Design review of a minibinder against a bacterial cupin domain-containing protein

The binder covered a stretch of strands and loops on its target, a bacterial cupin domain-containing protein. The strands offered a largely hydrophobic floor, bordered by a polar patch with a histidine and an arginine and by a loop containing adjacent prolines. The 63-residue binder met this surface with two helices, the loop between them and its N-terminal tail.

Target sequence: MSTEFSKGKVAIVGQSEDLNWFNTLPGEQMAIRVHSRDVGGAFTIIEVRVPPFIGPPLHYHEEREEIFEVLEGRFRFHCAGEEFEVTPGRSVVVPRNSVHGWVNLGPEAARLLFTFVSLINHSKQMKR

Starting binder sequence: MNNVDKFDKSELKELVDILYSLFGNPDPENYSEEEKESRRFYRKVYDQFKDRYEEVEEEEEQQ

Structure prediction before any mutation:
């Protein structure tokens, strides 16, 4: 019996049920799917449930890249003065310090994932 | 409104950082009243999580 098939750490399976939802904007909810503690601080994955025509104000992150993926629905993104529509099947990367926002174009509620990519020093201190 | 007690310290820290970014940046000069209201909502949520985070930190320092 070879140990090569069991080499390494087991996968982290992000949750999709029994999530700890919290309310943000009226009708908008967020929940952590993958906690940064489970990936050595590298990133956090959050799901957002977004009512029609809702989105955050324009904002930016100084030390984090963000990756957005639409799970359901259609969004308009703004990033650094450009706007574009995103539907399932496309990824959006927002660089740090880029002013951005998004809005559910409706008419149905939508679902969006975003991944906050943390600044990681290439340190051997990361825990698994 | 939100049950912040169900989150552990590491979750609270992460959520506090994320929520702050939604209202704490320098404002674009052209925020509409709608955008200002959205920032107030995110701030209220941030305050809930921040207060809980500080409570958990204080409890740990007292142990």
């Amino acid at each position: 019996m070879s140990t090569e098939f069991s080499k390494g750490k087991v996968a982290i399976v992000g949750q999709s049920e029994d999530l700890n939802w919290f309310n943000t904007l009226p009708g908008e909810q967020m929940a952590i799917r993958v906690h940064s503690r489970d990936v050595g601080g590298a990133f956090t994955i959050i799901e957002v449930r977004v009512p029609p025509f809702i989105g955050p104000p324009l904002h930016y992150h100084e030390e984090r890249e963000e990756i957005f993926e639409v799970l359901e629905g259609r969004f308009r993104f703004h990033c650094a003065g450009e706007e574009f529509e995103v539907t399932p099947g496309r990824s959006v990367v927002v660089p740090r310090n880029s002013v951005h926002g998004w809005v559910n174009l409706g008419p149905e509620a939508a679902r969006l994932l975003f991944t906050f990519v943390s600044l990681i020093n290439h340190s051997k201190q990361m825990k698994r | 409104m939100n049950n912040v007690d169900k989150f552990d310290k590491s979750e609270l820290k992460e959520l506090v950082d994320i929520l702050y970014s939604l209202f704490g940046n320098p404002d674009p000069e052209n925020y509409s009243e709608e955008e200002k209201e959205s920032r107030r909502f995110y701030r209220k949520v941030y305050d809930q999580f921040k207060d809980r985070y500080e409570e958990v930190e204080e409890e740990e320092e007292q142990q």

At the start, the binder's tail lay along target N20 to N23, and its first helix ran from target R37 across I32, I46, F114 and F116. Its connecting loop followed target L58 to Y60, and its second helix covered target T24 to P26, P56 and P57. All structures were predicted, and every shift in binding was computed from them rather than measured. Each trial changed the binder of the best design so far and was compared with it.

1. Changing N to T at position 2, E to D at position 11 and L to M at position 15 left predicted binding about the same. The shorter D11 kept the salt bridge to target R37, and M15 extended its reach to target I46, while T2 lost the hydrogen bond to the backbone of target N23. Gains and losses may have offset each other, and the starting design was retained.

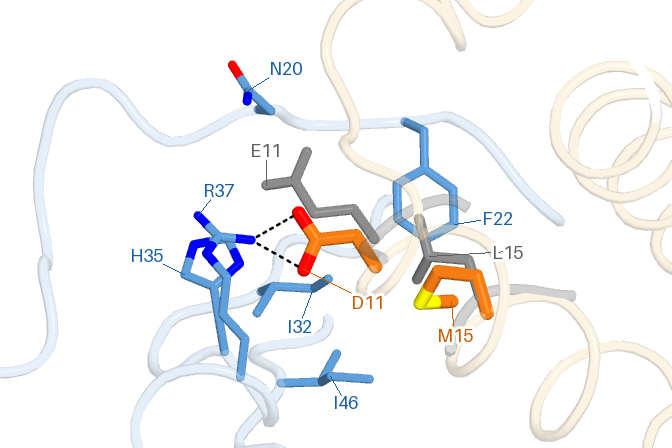
E to D at position 11 and L to M at position 15 near target F22, I32, H35 and R37, with old side chains gray, new ones orange and target residues blue. Throughout, dashed lines are the polar contacts of just the one model drawn; the description keeps to bonds found in a majority of the models.

2. The combination of S to T at position 10, E to M at position 11 and F to L at position 49 was predicted to impair binding and was dropped. Uncharged M11 could not form the salt bridge to target R37, and L49 fell short of target F22, which the phenylalanine had touched. T10 stayed against target R37 but without a hydrogen bond. Any of these losses could have been responsible.

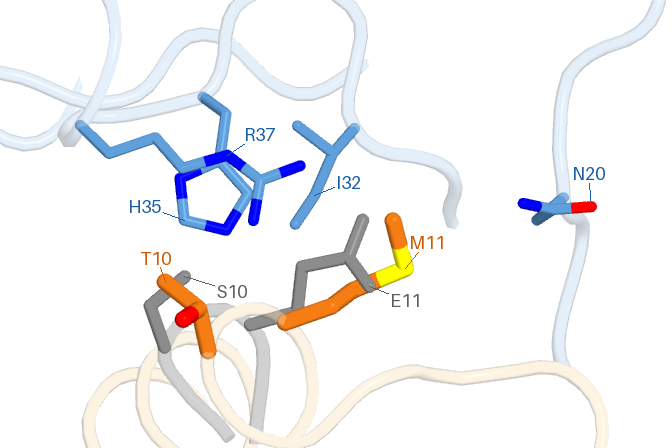
E to M at position 11 and S to T at position 10, with target N20, I32, H35 and R37.

3. Together, F to N at position 7, I to V at position 18 and P to H at position 26 were disfavored by the calculation and set aside. V18 still met target I46, F114 and F116, but the small, polar N7 gave up the ring's contacts with target N20 and F22, and H26 only grazed target Y60. The missing aromatic ring was a plausible cause, though it was not isolated.

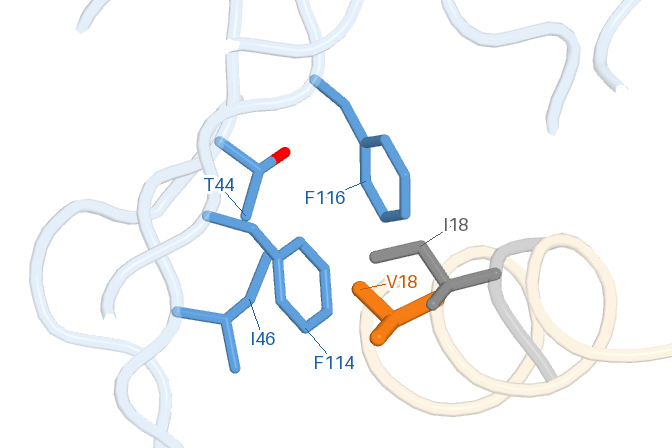
I to V at position 18, with target T44, I46, F114 and F116.

4. Changing I to N at position 18, L to M at position 19 and P to A at position 28 was expected to hurt, and none was kept. Binder N18 found a hydrogen bond to target R64 but left I46 and F114, suggesting that an amide suited this hydrophobic floor poorly. M19 preserved the contact with target F22. In the loop, A28 made no lasting contact, and binder N25 came away from target H59 and Y60.

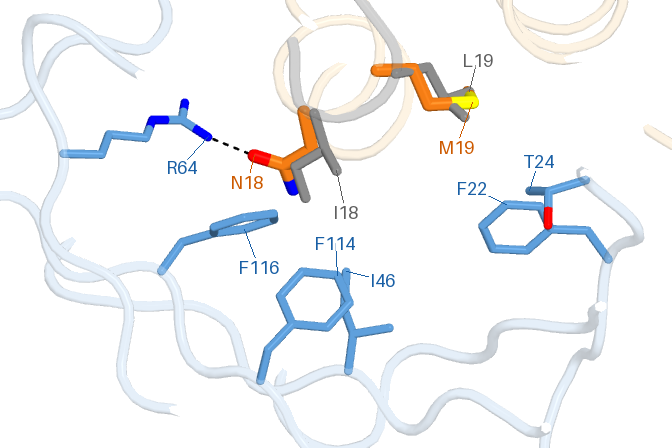
I to N at position 18 and L to M at position 19, with target F22, I46, R64, F114 and F116.

5. With N to P at position 25 and F to L at position 41, computed binding was essentially unchanged, so the starting design stood. P25 rested against target Y60 without the former backbone hydrogen bond, and L41 touched target L25 as well as P26. Neither that bond nor an aromatic ring at position 41 appeared essential.

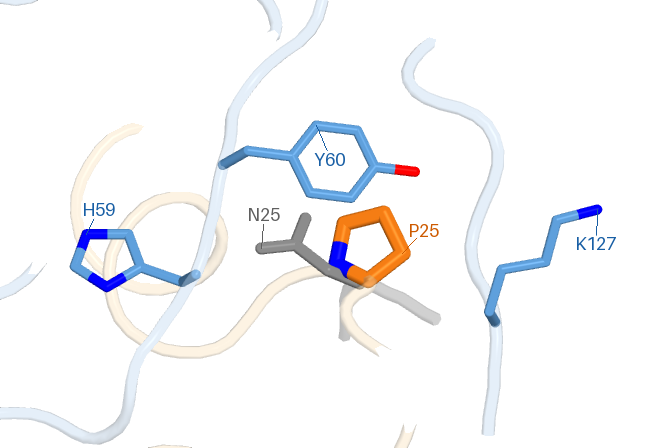
N to P at position 25, with target H59 and Y60.

6. The changes S to R at position 10, E to D at position 11 and F to L at position 41 were neutral in the calculation and were not adopted. R10 put a positive charge close to target R37, and binder D8 lost its salt bridge there. D11 kept its own bridge and hydrogen-bonded to target H35, which may have compensated. L41 again met target L25 and P26.

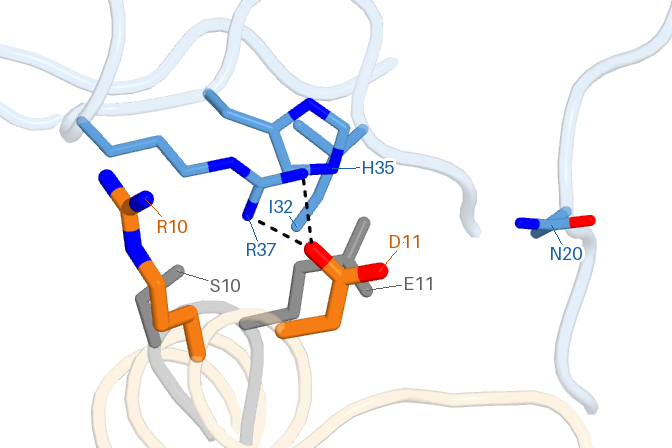
E to D at position 11 and S to R at position 10, beside target H35 and R37.

7. Changing K to I at position 6, S to M at position 21 and P to K at position 26 made little difference to predicted binding and was not carried forward. M21 traded a hydrogen bond to target H61 for broader contact with H61, R64 and F116. Against that, I6 lost the hydrogen bond to the backbone of target W21, and K26 left target Y60.

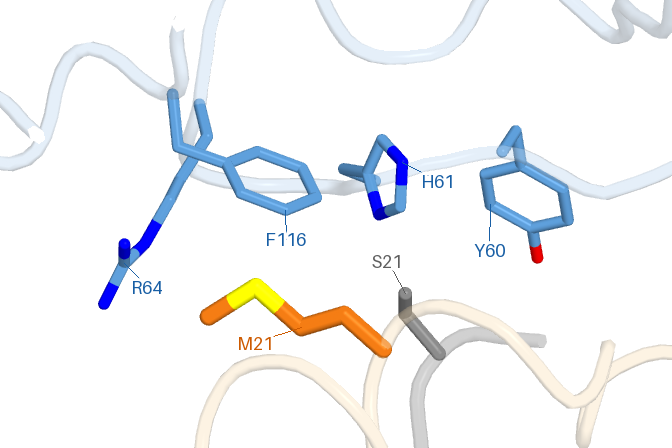
S to M at position 21, with target H61, R64 and F116.

8. The set of N to P at position 25, S to K at position 38 and D to E at position 51 was expected neither to help nor to hurt, and the starting design remained. The longer K38 reached target L25 and donated a hydrogen bond to the backbone of G55, perhaps balancing the bond to target Y60 that P25 gave up. Position 51 stayed off the interface.

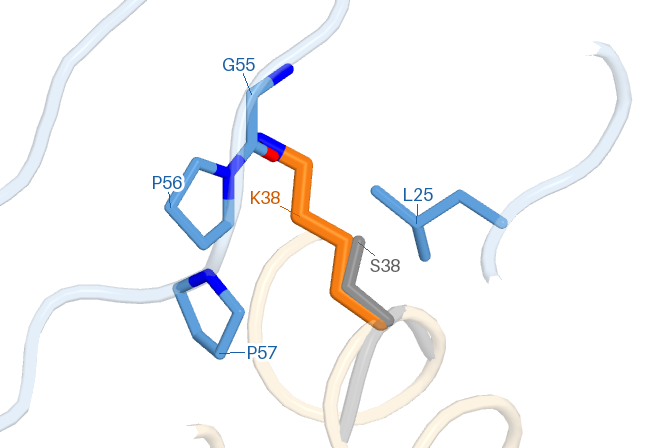
S to K at position 38, with target L25, G55, P56 and P57.

9. Changing F to L at position 7, D to M at position 8 and S to T at position 21 was predicted to impair binding, and the variant was discarded. L7 no longer reached target N20 or F22, and M8 lost the salt bridge to target R37, although T21 gained contact with target R64 and F116. The binder also shifted on the target, possibly because its tail was less well anchored.

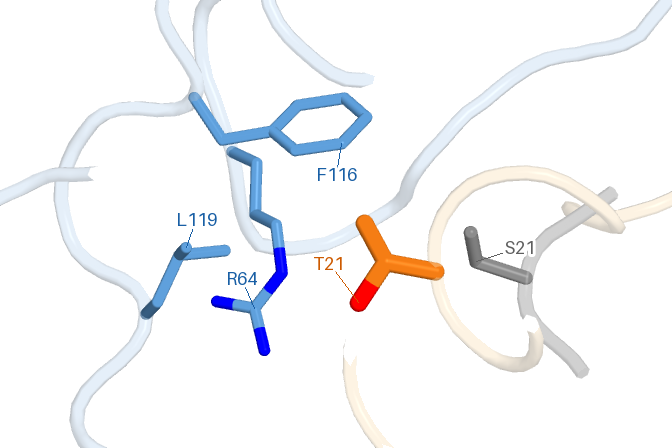
S to T at position 21 near target R64, F116 and L119, with the old binder laid onto the new pose.

10. The pair M to E at position 1 and E to F at position 11 was disfavored by the calculation and dropped. Position 1 only brushed target N23 in either form. F11 lay against target I32, H35 and R37 but had no charge to pair with the arginine, and binder F7 lost target F22. Added bulk seemed a poor substitute for an acid here.

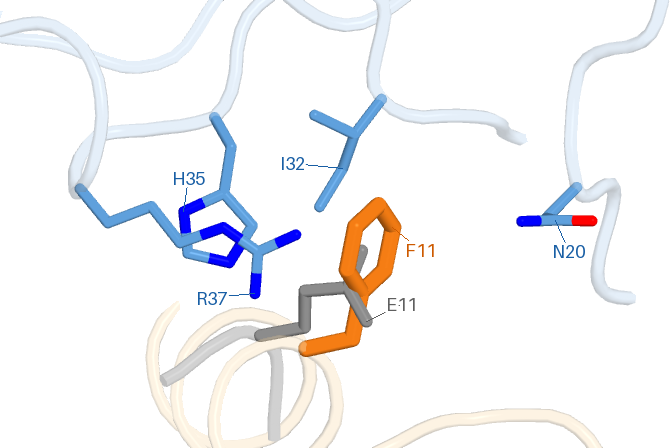
E to F at position 11, with target I32, H35 and R37.

11. Changing N to Y at position 2 and Y to I at position 31 was expected to hurt, so neither was kept. N2 had touched target F22 and hydrogen-bonded to the backbone of N23, while Y31 had bonded to the backbone of target L58. Neither replacement held a stable contact, and the cost could not be divided between them.

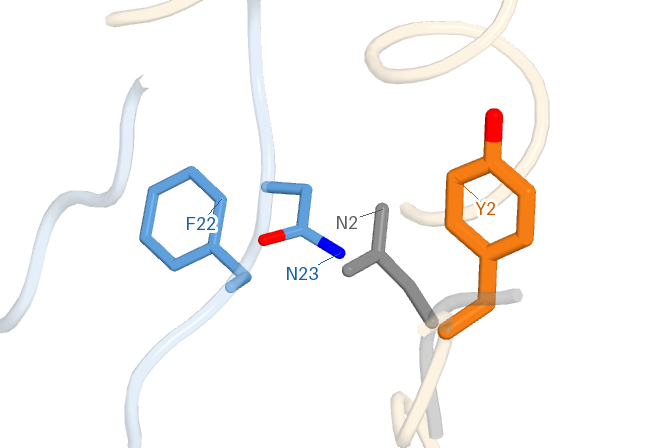
N to Y at position 2, with target F22 and N23.

12. The changes F to L at position 7, L to A at position 15 and N to L at position 25 were predicted to impair binding and were set aside. L7 again failed to reach target F22. A15 kept target F22 but lost I32, and L25 touched target Y60 without a hydrogen bond. Since proline had been tolerated at position 25, suspicion fell more on the other changes, particularly the recurring loss of F7.

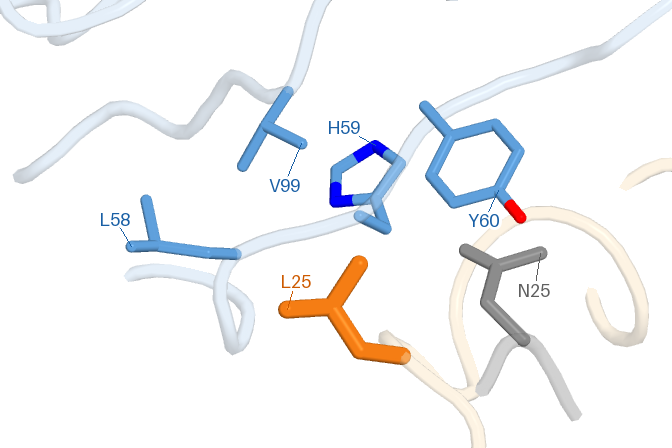
N to L at position 25, with target L58, H59 and Y60.

13. Together, S to G at position 10 and Y to K at position 42 were disfavored by the calculation and not adopted. The tyrosine had nestled among target T24, L25, P56 and P57 and hydrogen-bonded to E28. Lysine kept only target L25 and formed no salt bridge with E28. G10 lost the hydrogen bond to target R37 and may have loosened the first helix, and the binder's pose moved.

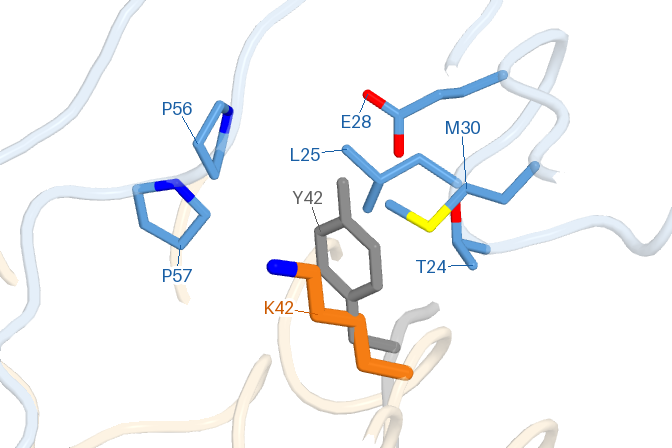
Y to K at position 42, with target T24, L25, E28, P56 and P57.

14. Changing K to M at position 6, E to V at position 35 and Y to V at position 42 was expected to hurt, leaving the starting design in place. V42, like lysine, retained only target L25, suggesting that hydrophobicity alone could not replace tyrosine's reach and hydroxyl. M6 also lost the bond to the backbone of target W21, and V35 drew back from target P57.

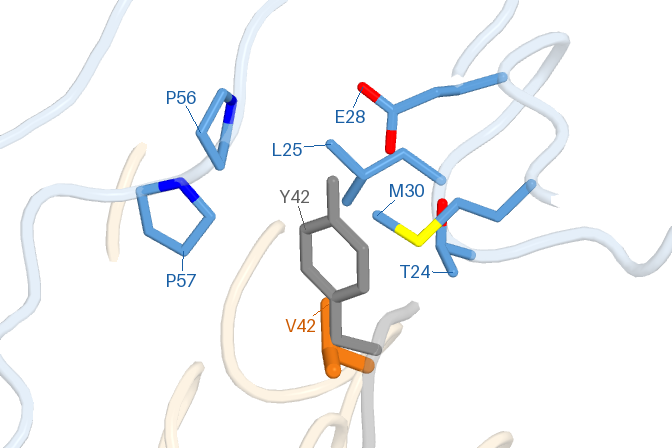
Y to V at position 42, with target T24, L25, E28, P56 and P57.

15. The pair L to A at position 15 and E to R at position 34 was predicted to improve binding and gave the new best design so far. E34 had made no lasting contact, whereas the long arginine donated a hydrogen bond to the backbone of target G55. A15 kept target F22 and released I32, which binder E14 now touched, and binder E11 bonded to target N20. The arginine was a plausible source of the gain, but neither change was tested alone.

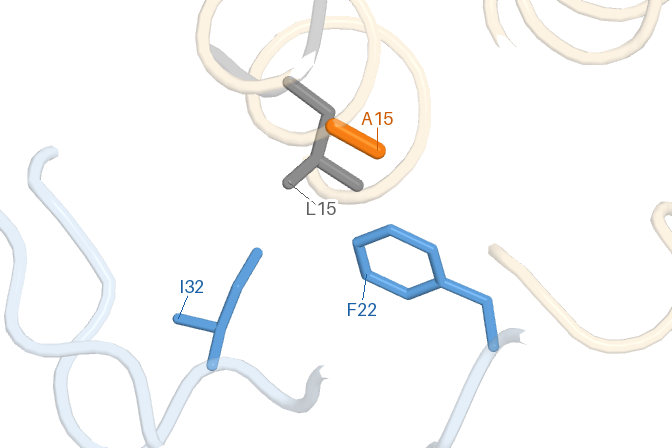
L to A at position 15, with target F22 and I32.

16. On that design, E to K at position 11, P to L at position 26 and E to Q at position 35 were disfavored by the calculation and dropped. K11 lost the hydrogen bond to target N20 and reversed the charge near R37, whose salt bridge to binder D8 disappeared. Q35 lost the bond to the backbone of target L58. New contacts from L26 to target L58, Y60 and V99 apparently did not make up for this.

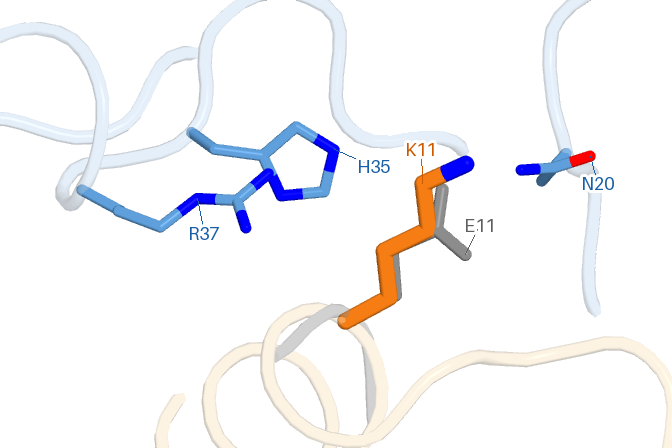
E to K at position 11, with target N20, H35 and R37.

17. Changing K to R at position 6, P to S at position 26 and Y to L at position 31 was expected to help, and all three were carried forward. R6 added a side-chain hydrogen bond to target N20. L31 stayed against target P57 and L58 without tyrosine's hydrogen bond. S26 had little contact itself, but neighboring N25 gained a backbone-to-backbone bond with target Y60, so removing proline may have let the loop settle.

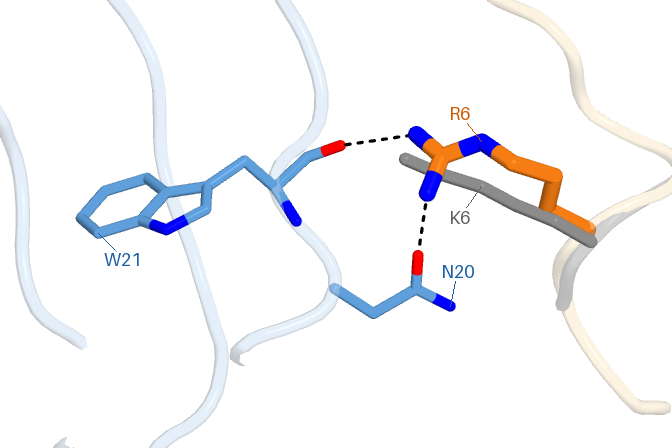
K to R at position 6, with target N20 and W21.

18. With N to R at position 25 and E to M at position 35, predicted binding stayed about level, and the best design so far was retained. R25 kept the backbone-to-backbone bond with target Y60 and added a salt bridge to E62, but lost asparagine's side-chain bond. M35 touched target P57 and L58 without glutamate's hydrogen bond. The new charge pair may merely have offset those losses.

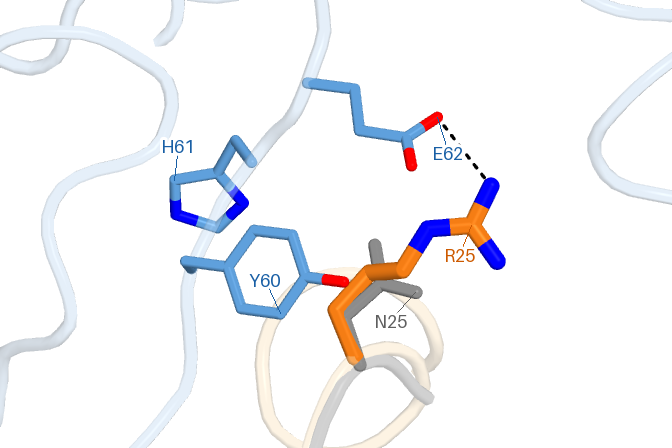
N to R at position 25, with target Y60, H61 and E62.

19. Changing R to K at position 6 and K to E at position 44 was neutral in the calculation, and neither was adopted. K6 still hydrogen-bonded to target N20 and the backbone of W21, and position 44 lay off the interface. This suggested that the gain in trial 17 owed more to the loop changes than to arginine.

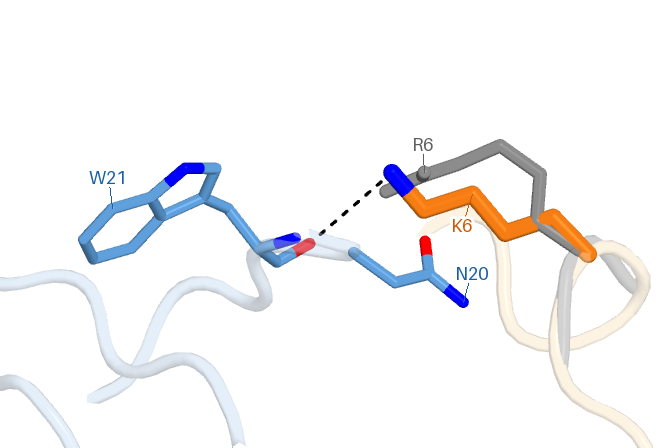
R to K at position 6, with target N20 and W21.

The best design overall came from trial 17. It was predicted to bind better than the start, with a confidently modelled interface, and carried K to R at position 6, L to A at position 15, P to S at position 26, Y to L at position 31 and E to R at position 34.

Final binder sequence: MNNVDRFDKSELKEAVDILYSLFGNSDPENLSEREKESRRFYRKVYDQFKDRYEEVEEEEEQQ

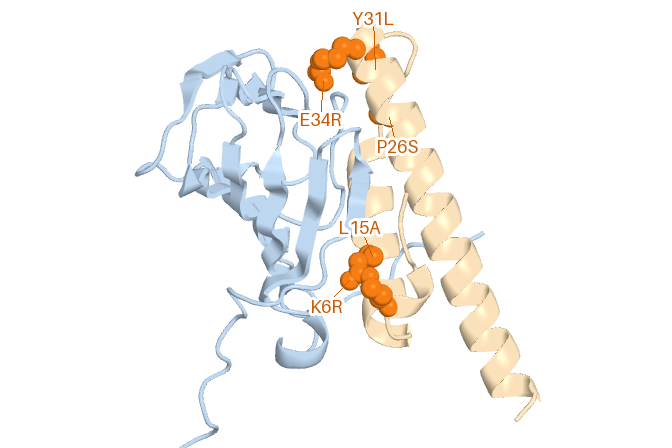
The final complex, with the target pale blue, the binder pale orange and side chains that differ from the start as orange spheres.

Because changes always came in groups, the preferences at single positions remain inferences. The predictions favored aromatic anchors on the binder: F7 against target N20 and F22, and Y42 among target T24, L25, P56 and P57, bonded to E28. They also favored an acid at position 11, near target H35 and R37, even though E11 held no steady contact in the final model. A hydrophobic residue suited position 18 over the strands, and binder N2 and F49 seemed worth keeping beside target F22, while alanine sufficed at position 15.

Along the target loop from G55 to Y60, the favored design hydrogen-bonded to exposed backbone through binder N25, R34, E35 and S38, with serine at position 26 and leucine at 31. Positions 6, 25 and 41 tolerated substitution, and extra contacts from positions 21 and 38 brought no net predicted gain. The calculation disfavored every variant that replaced F7 or Y42 or put a hydrophobic or positive residue at position 11, as well as the one with a polar residue at position 18.